The target was a bacterial DUF7718 domain-containing protein, possibly a single domain of it. Its site spanned β-strands, an adjoining loop and a helical region, mixing hydrophobic and charged side chains. The binder was a 113-residue nanobody, numbered sequentially rather than by an antibody scheme. Every structure, and every gain or loss in binding, was a computational estimate, not a measurement.

Target sequence: MKFVVQLEVWVKEHWHPAIRYDTAHGFAHCDILHYGGKVEKVRMPALDYKEALTYADEDLEQNWQAYRERYMKEVPHDG

Starting nanobody: QVQLQESGGGLVQPGGSLRLSCAASGTIVSRIIMGWYRQAPGKERELVASIFRRGGTNYAESVEGRFTISRDNVKNTLYLQMNSLKPEDTAMYYCRDFVSGSWGQGTQVTVSS

In silico complex, binder last:
């Protein structure tokens, strides 16, 4: 099973991904996406894709607010 | 607010061992994705070990079999056990909370022959 699960945040009239779990490149991985385009790639443990999907859903359910807050702190304010 | 405090670095001979600690506050280490990075002089910071919420781990090839990431949920602390240290492991080591994006201040590990 292949999947993409991501959290998006609303910034300056656009939705931006802040974290993405997916199976691109033949293995499950976690991308931490930063304002401005930098991507930190974290390879997931050796899980089958069903287990990796369950993990991704649980992580976002538990931590979505903290991921959003991290992303929002990176956004320049107009002051 | 998440705060991370590393300790346990020092000077050690090749083949020696060290255990780094990262005490966390403002978050719960068992609920987040955490890792250890290192940065040698003149190099970019590199991820050496990560631990996921359910305890799954991953390691850089250069340290696999020698380093072990773990955590103590009671003490709310992340660890990096470093065995069979080599001069190439000399670097500033940083704890990171991937969820909040927070870094610790770093602890120096020096492996000299």

Each variant carried one mutation in the current lead, initially the starting nanobody. Mutated residues belong to the binder, and the residues they touch to the target.

## Variant 1: position 96

Asparagine was put in place of Arg96, a CDR3 residue that formed a salt bridge with the target's Glu40. Against the current lead, predicted binding was worse. No reliable pose emerged, but a short, neutral amide presumably could not replace the charge pair.

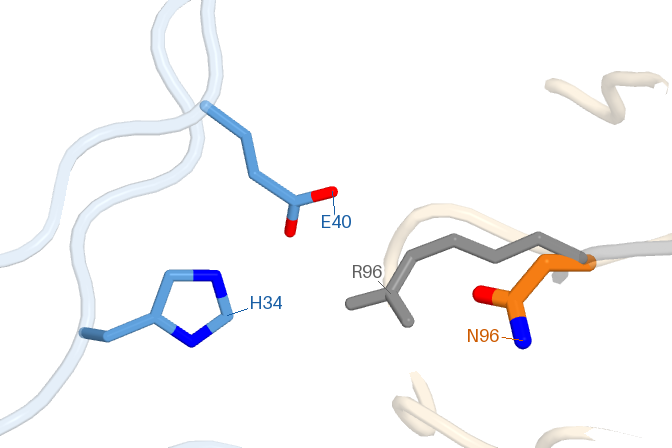
Asparagine in place of Arg96 near target His34 and Glu40, with the variant laid onto the earlier pose (old side chain gray, new orange, target residues blue). Here and below, any dashes link polar atoms that lie close in one sampled model; some don't hold up in repeat predictions, and the text doesn't count them.

## Variant 2: position 58

Isoleucine was introduced in place of CDR2's Asn58, which rested against Arg43 and hydrogen-bonded to the Met44 backbone. The variant was expected to bind more weakly than the current lead. Its placement was uncertain, although isoleucine's side chain cannot make that hydrogen bond.

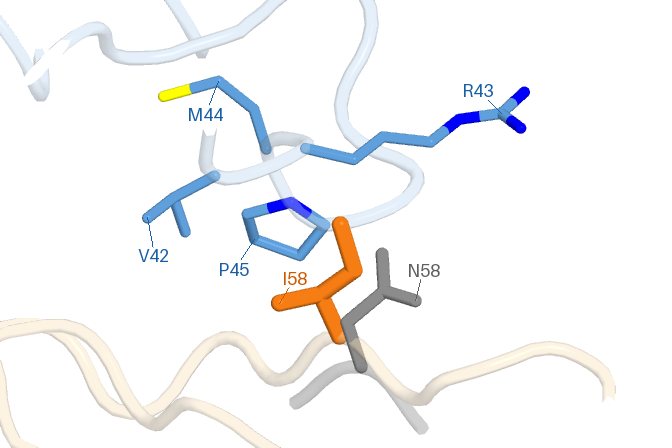
Isoleucine in place of Asn58, with target Val42, Arg43, Met44 and Pro45.

## Variant 3: position 56

Glutamine was tested in place of Gly56, a CDR2 residue that only grazed Pro45. This variant showed poorer predicted binding. It could not be positioned with confidence, so crowding by the added side chain was only a possibility.

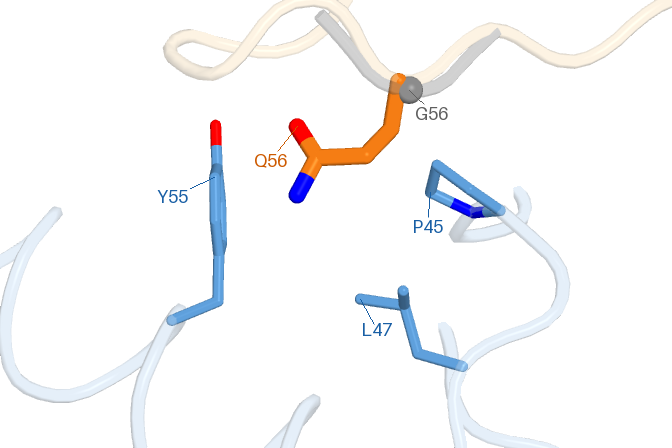
Glutamine in place of Gly56, with target Pro45, Leu47 and Tyr55.

## Variant 4: position 52

Tryptophan was put in place of Phe52, whose CDR2 ring lay against Val42, Arg43, Met44, Pro45 and Tyr55. Carrying it, the binder was predicted to attach more firmly, and this became the current lead. The indole kept Met44, Pro45 and Tyr55 and reached Tyr21. Filling this hydrophobic patch more fully apparently outweighed the loss of a hydrogen bond from framework Tyr37 to the target's Glu40.

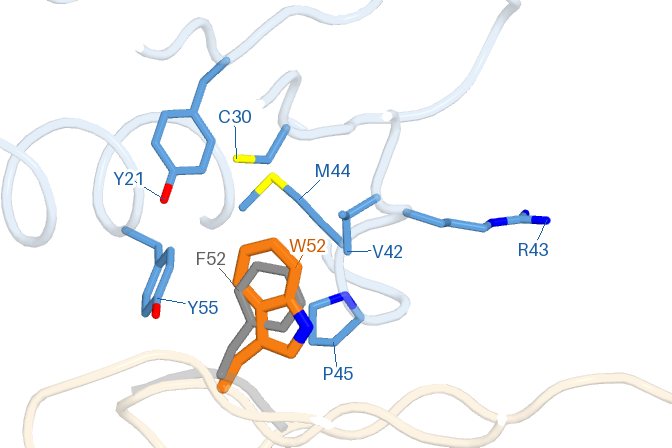
Tryptophan in place of Phe52, with target Tyr21, Cys30, Val42 to Pro45 and Tyr55.

## Variant 5: position 100

Glutamine was introduced in place of CDR3's Ser100, which barely reached Arg70. Binding was judged by computation to be weakened relative to the current lead. The glutamine gained contact with Ala66, which left the decline unexplained.

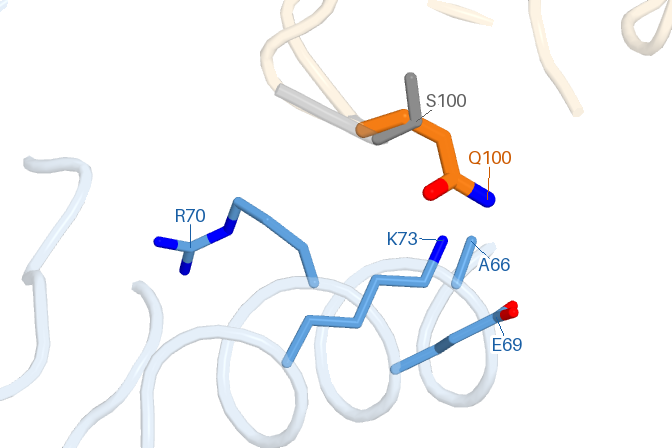
Glutamine in place of Ser100, with target Ala66, Glu69, Arg70 and Lys73.

## Variant 6: position 99

Isoleucine was tested in place of Val99, which sat in CDR3 against the helical residues Asn63, Ala66 and Tyr67. The prediction was worse than for the current lead. Isoleucine lost Ala66, and the binder's Arg31 lost its backbone hydrogen bond to Asn63, suggesting that one extra carbon disturbed a close fit.

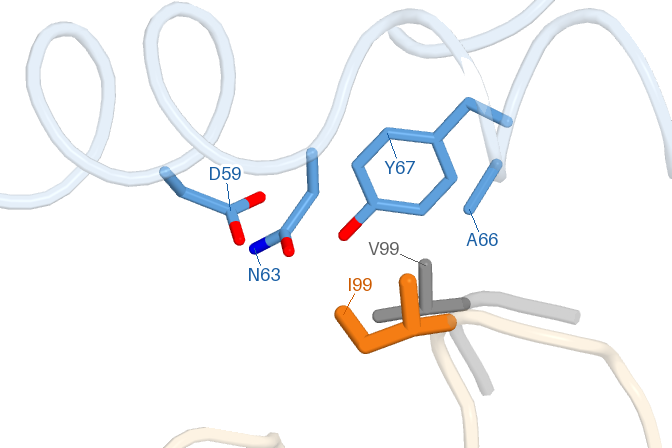
Isoleucine in place of Val99, with target Asp59, Asn63, Ala66 and Tyr67.

## Variant 7: position 50

Alanine was put in place of Ser50, a CDR2 residue in marginal contact with Arg43. Weaker binding than the current lead's was expected. Alanine just brushed Val42, and neither faint contact accounted for the difference.

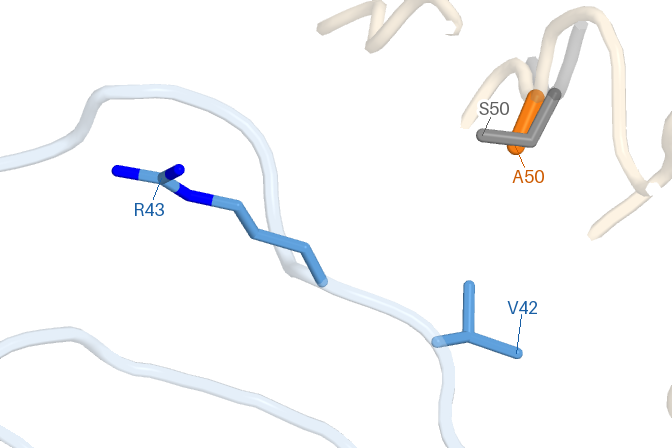
Alanine in place of Ser50, with target Val42 and Arg43.

## Variant 8: position 53

Isoleucine was introduced in place of CDR2's Arg53, which formed a salt bridge with Glu58. The variant showed far better predicted binding and became the current lead. Isoleucine lay against Glu58 and Asp59, the binder's Arg54 gained packing on Thr54 and Glu58, and its Gly56 made a backbone hydrogen bond to Tyr55. Arg54 already paired with Glu58, so a second arginine was perhaps dispensable, and a compact residue probably let the loop settle against the helix.

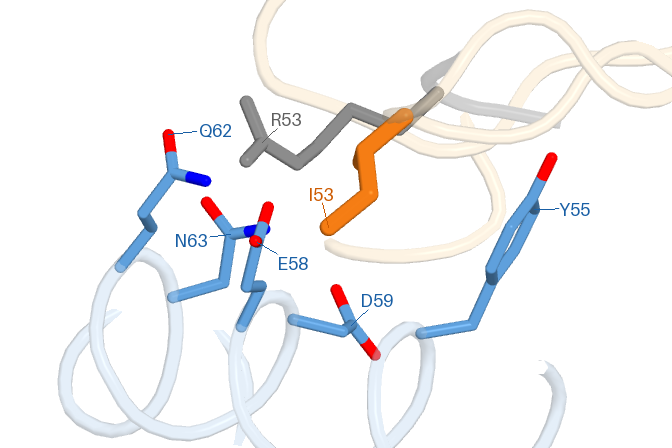
Isoleucine in place of Arg53, with target Tyr55, Glu58, Asp59, Gln62 and Asn63.

## Variant 9: position 56

Leucine was tested in place of Gly56, now hydrogen-bonded through its backbone to Tyr55. With it, the binder was predicted to attach far less firmly. Leucine touched Pro45, Leu47 and Tyr55, but the hydrogen bond disappeared, as did packing by the binder's Arg54 on Thr54 and Glu58. The side chain seemed to wedge the loop out of position.

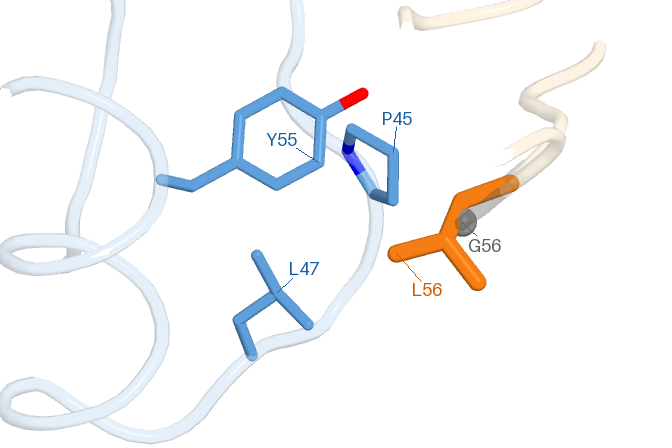
Leucine in place of Gly56, with target Pro45, Leu47 and Tyr55.

## Variant 10: position 56

The smaller valine was put in place of Gly56, again at the backbone link to Tyr55. Computed binding fell far below that of the current lead. Valine met Pro45 and Leu47, but the link was lost and the binder's Arg54 no longer packed against Thr54 or Tyr55. Even this much bulk appeared excessive.

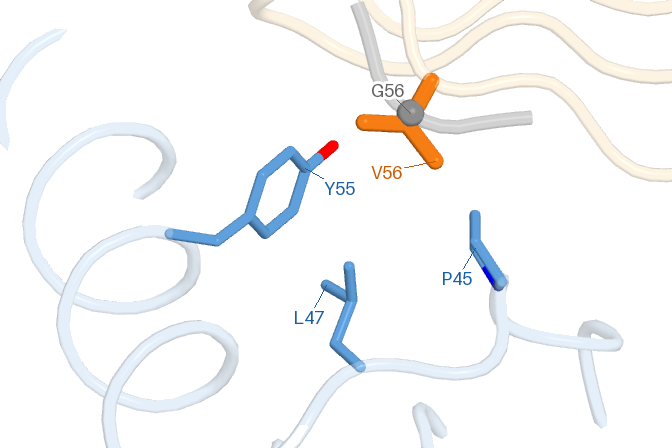
Valine in place of Gly56, with target Pro45, Leu47 and Tyr55.

## Variant 11: position 98

Leucine was introduced in place of CDR3's Phe98, which in the current lead touched only Val42. The predicted result was better, and the mutation was carried forward. Leucine contacted both Val42 and the target's Ile32, a contact phenylalanine had made in the starting design. A branched aliphatic group may have fitted these strand residues better than a flat ring.

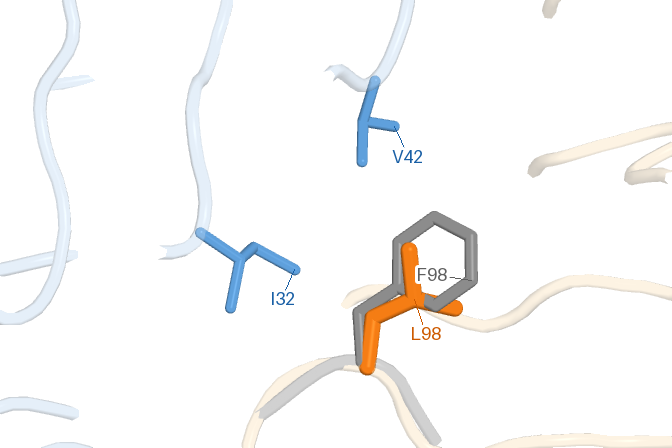
Leucine in place of Phe98, with target Ile32 and Val42.

## Variant 12: position 56

Tyrosine was tested in place of Gly56, the backbone partner of Tyr55. The variant was expected to bind far more weakly than the current lead. The ring reached Pro45 and Leu47, while the hydrogen bond and the contact of binder Arg54 with Thr54 vanished. Polar, aliphatic and aromatic replacements had all fared worse, suggesting a need for glycine's small size or backbone freedom.

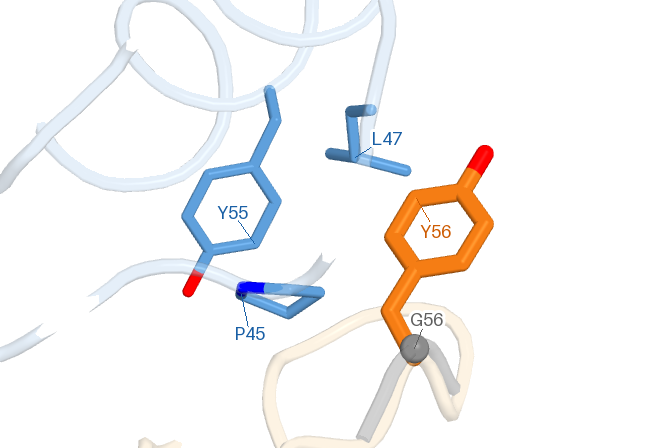
Tyrosine in place of Gly56, with target Pro45, Leu47 and Tyr55.

## Variant 13: position 58

Methionine was put in place of Asn58, which lay against Arg43 and Met44 and hydrogen-bonded to the latter's backbone. Predicted binding was poorer. Methionine kept the packing and added Pro45 but lacked the hydrogen bond. As with isoleucine, a nonpolar side chain seemed an inadequate substitute for the amide.

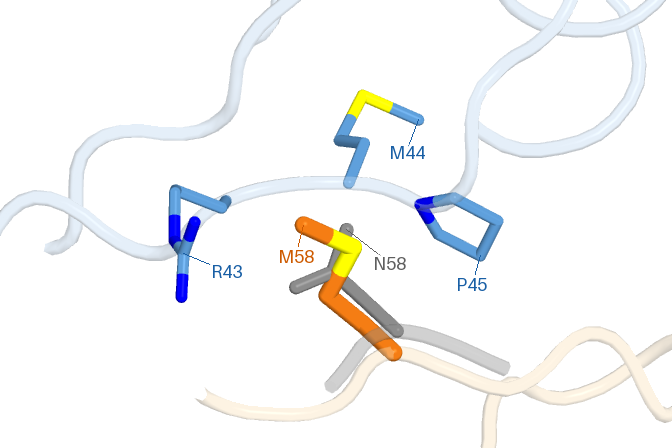
Methionine in place of Asn58, with target Arg43, Met44 and Pro45.

## Variant 14: position 52

Leucine was introduced in place of Trp52, which by then contacted Tyr21, Cys30, Val42, Met44, Pro45 and Tyr55. So altered, the binder was modelled as attaching far less firmly. No dependable pose was found, but leucine was probably too small for a patch where tryptophan had also surpassed phenylalanine.

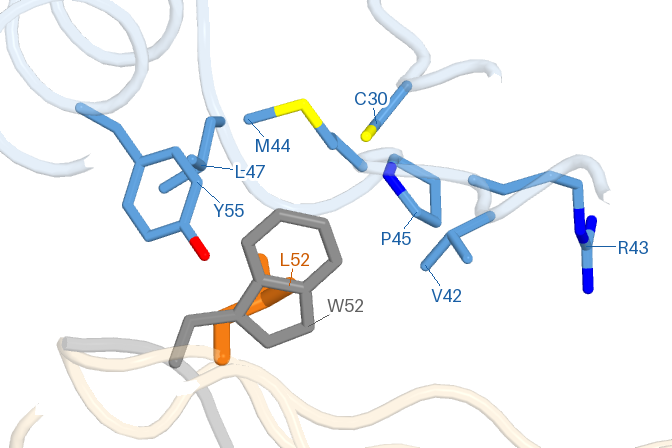
Leucine in place of Trp52, with target Cys30, Val42 to Pro45, Leu47 and Tyr55.

## Variant 15: position 31

Isoleucine was tested in place of CDR1's Arg31, whose backbone hydrogen-bonded to Asn63. Computed binding was greatly weakened relative to the current lead. The pose shifted, leaving the new residue without a stable partner. The binder's Ile32 met Asn63 and Tyr67, while its Ile53 and Arg54 lost helix contacts. Because the original bond used the backbone, why the side chain mattered remained unclear.

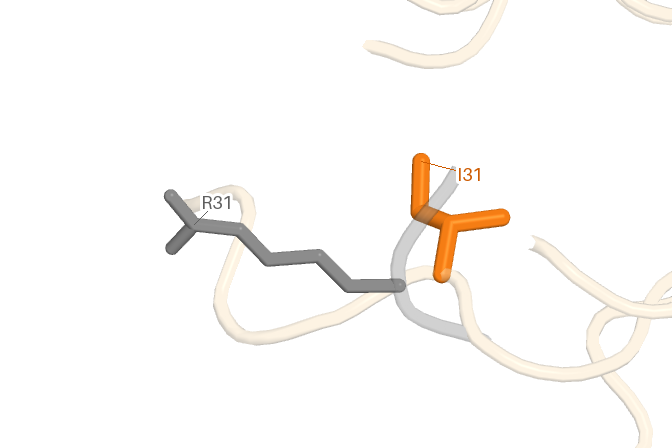
Isoleucine in place of Arg31, with the old binder laid onto the new pose and no target residue close enough to draw.

## Variant 16: position 96

Asparagine was again put in place of Arg96, which still paired with Glu40 in the current lead. The prediction was worse. Asparagine made no lasting target contact, and the binder's Val99 left Ala66. A new backbone hydrogen bond from its Leu98 to Arg70 apparently did not repay the missing salt bridge.

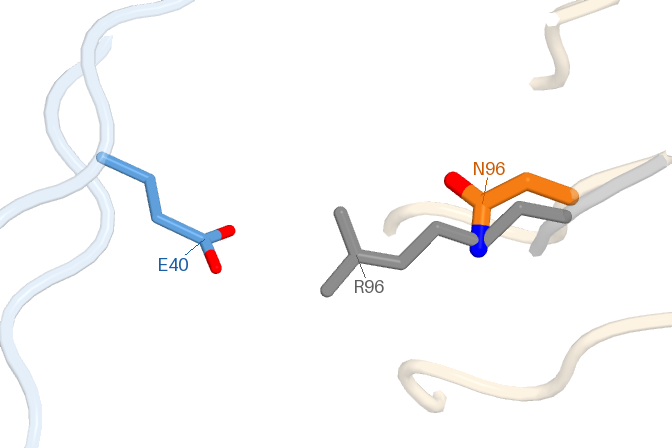
Asparagine in place of Arg96, with target Glu40.

## Variant 17: position 96

Glutamate was introduced in place of Arg96, reversing the charge that faced Glu40. Binding was expected to be weaker than the current lead's. Glutamate found no steady partner, and the binder's Leu98 again bonded to Arg70 but lost the target's Ile32. Since neutral asparagine also fared worse, losing the salt bridge could explain the result without invoking repulsion.

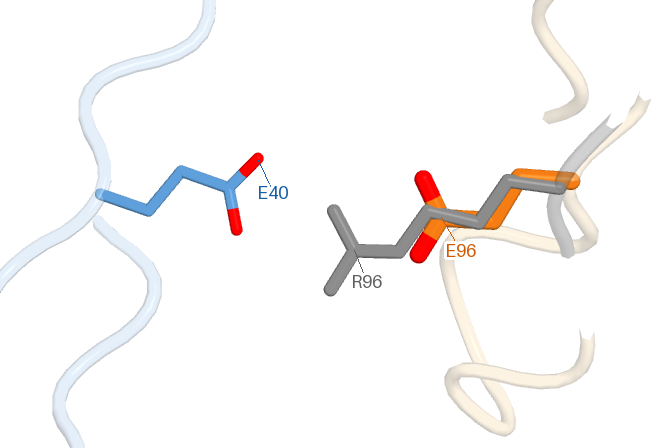
Glutamate in place of Arg96, with target Glu40.

## Variant 18: position 53

Arginine was restored in place of Ile53, which lay against Glu58 and Asp59. The variant showed poorer predicted binding. Arginine regained the Glu58 salt bridge and engaged Tyr55 through packing and a backbone hydrogen bond. However, the binder's Gly56 lost its bond to Tyr55, and its Arg54 and Asn58 lost packing on Thr54 and Met44 respectively. The seating of the whole loop seemed to matter more than one charge pair.

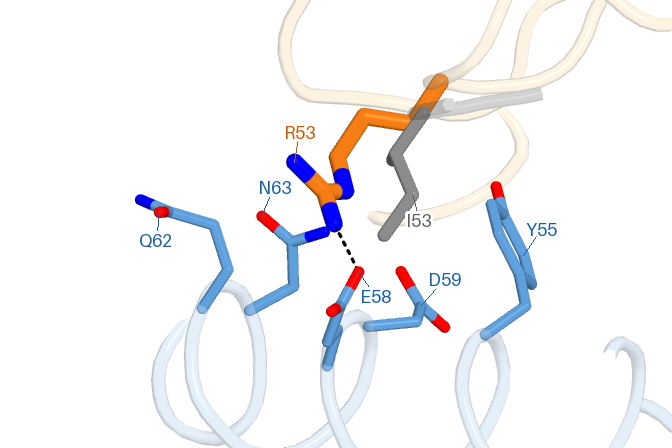
Arginine in place of Ile53, with target Tyr55, Glu58, Asp59, Gln62 and Asn63.

## What the predictions favored

The best design was variant 11, with tryptophan in place of Phe52, isoleucine in place of Arg53 and leucine in place of Phe98. Its interface was modelled with confidence, and its predicted binding was far better than the starting nanobody's.

Final sequence: QVQLQESGGGLVQPGGSLRLSCAASGTIVSRIIMGWYRQAPGKERELVASIWIRGGTNYAESVEGRFTISRDNVKNTLYLQMNSLKPEDTAMYYCRDLVSGSWGQGTQVTVSS

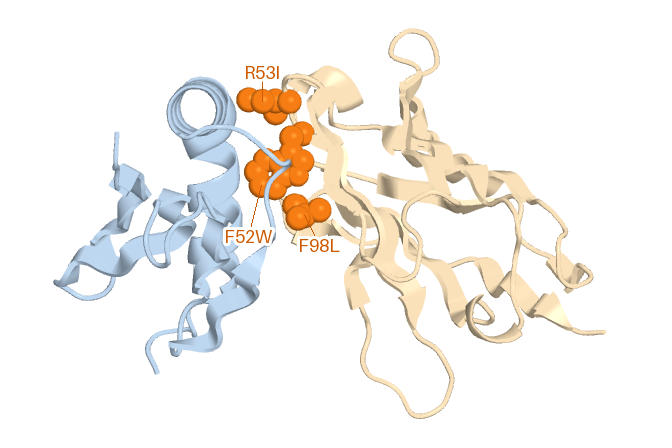
The whole final complex, with the target pale blue, the binder pale orange and side chains that differ from the start as orange spheres.

CDR2 carried much of the interface. The predictions favored a large aromatic at binder position 52, against the target's Tyr21, Cys30, Val42, Met44, Pro45 and Tyr55, and compact isoleucine at 53, beside Glu58 and Asp59. They favored glycine at 56 for its backbone bond to Tyr55, and asparagine at 58 for the Met44 backbone. The binder's Arg54 paired with Glu58 but was never mutated.

In CDR3, they favored arginine at 96 opposite the target's Glu40, leucine at 98 on its Ile32 and Val42, and valine at 99 against its helix. Arg31, Ser50 and Ser100 of the binder were best retained, for less evident reasons. They disfavored shrinking residue 52, restoring arginine at 53, adding a side chain at 56, enlarging residue 99, and giving up the polar interactions at 58 and 96.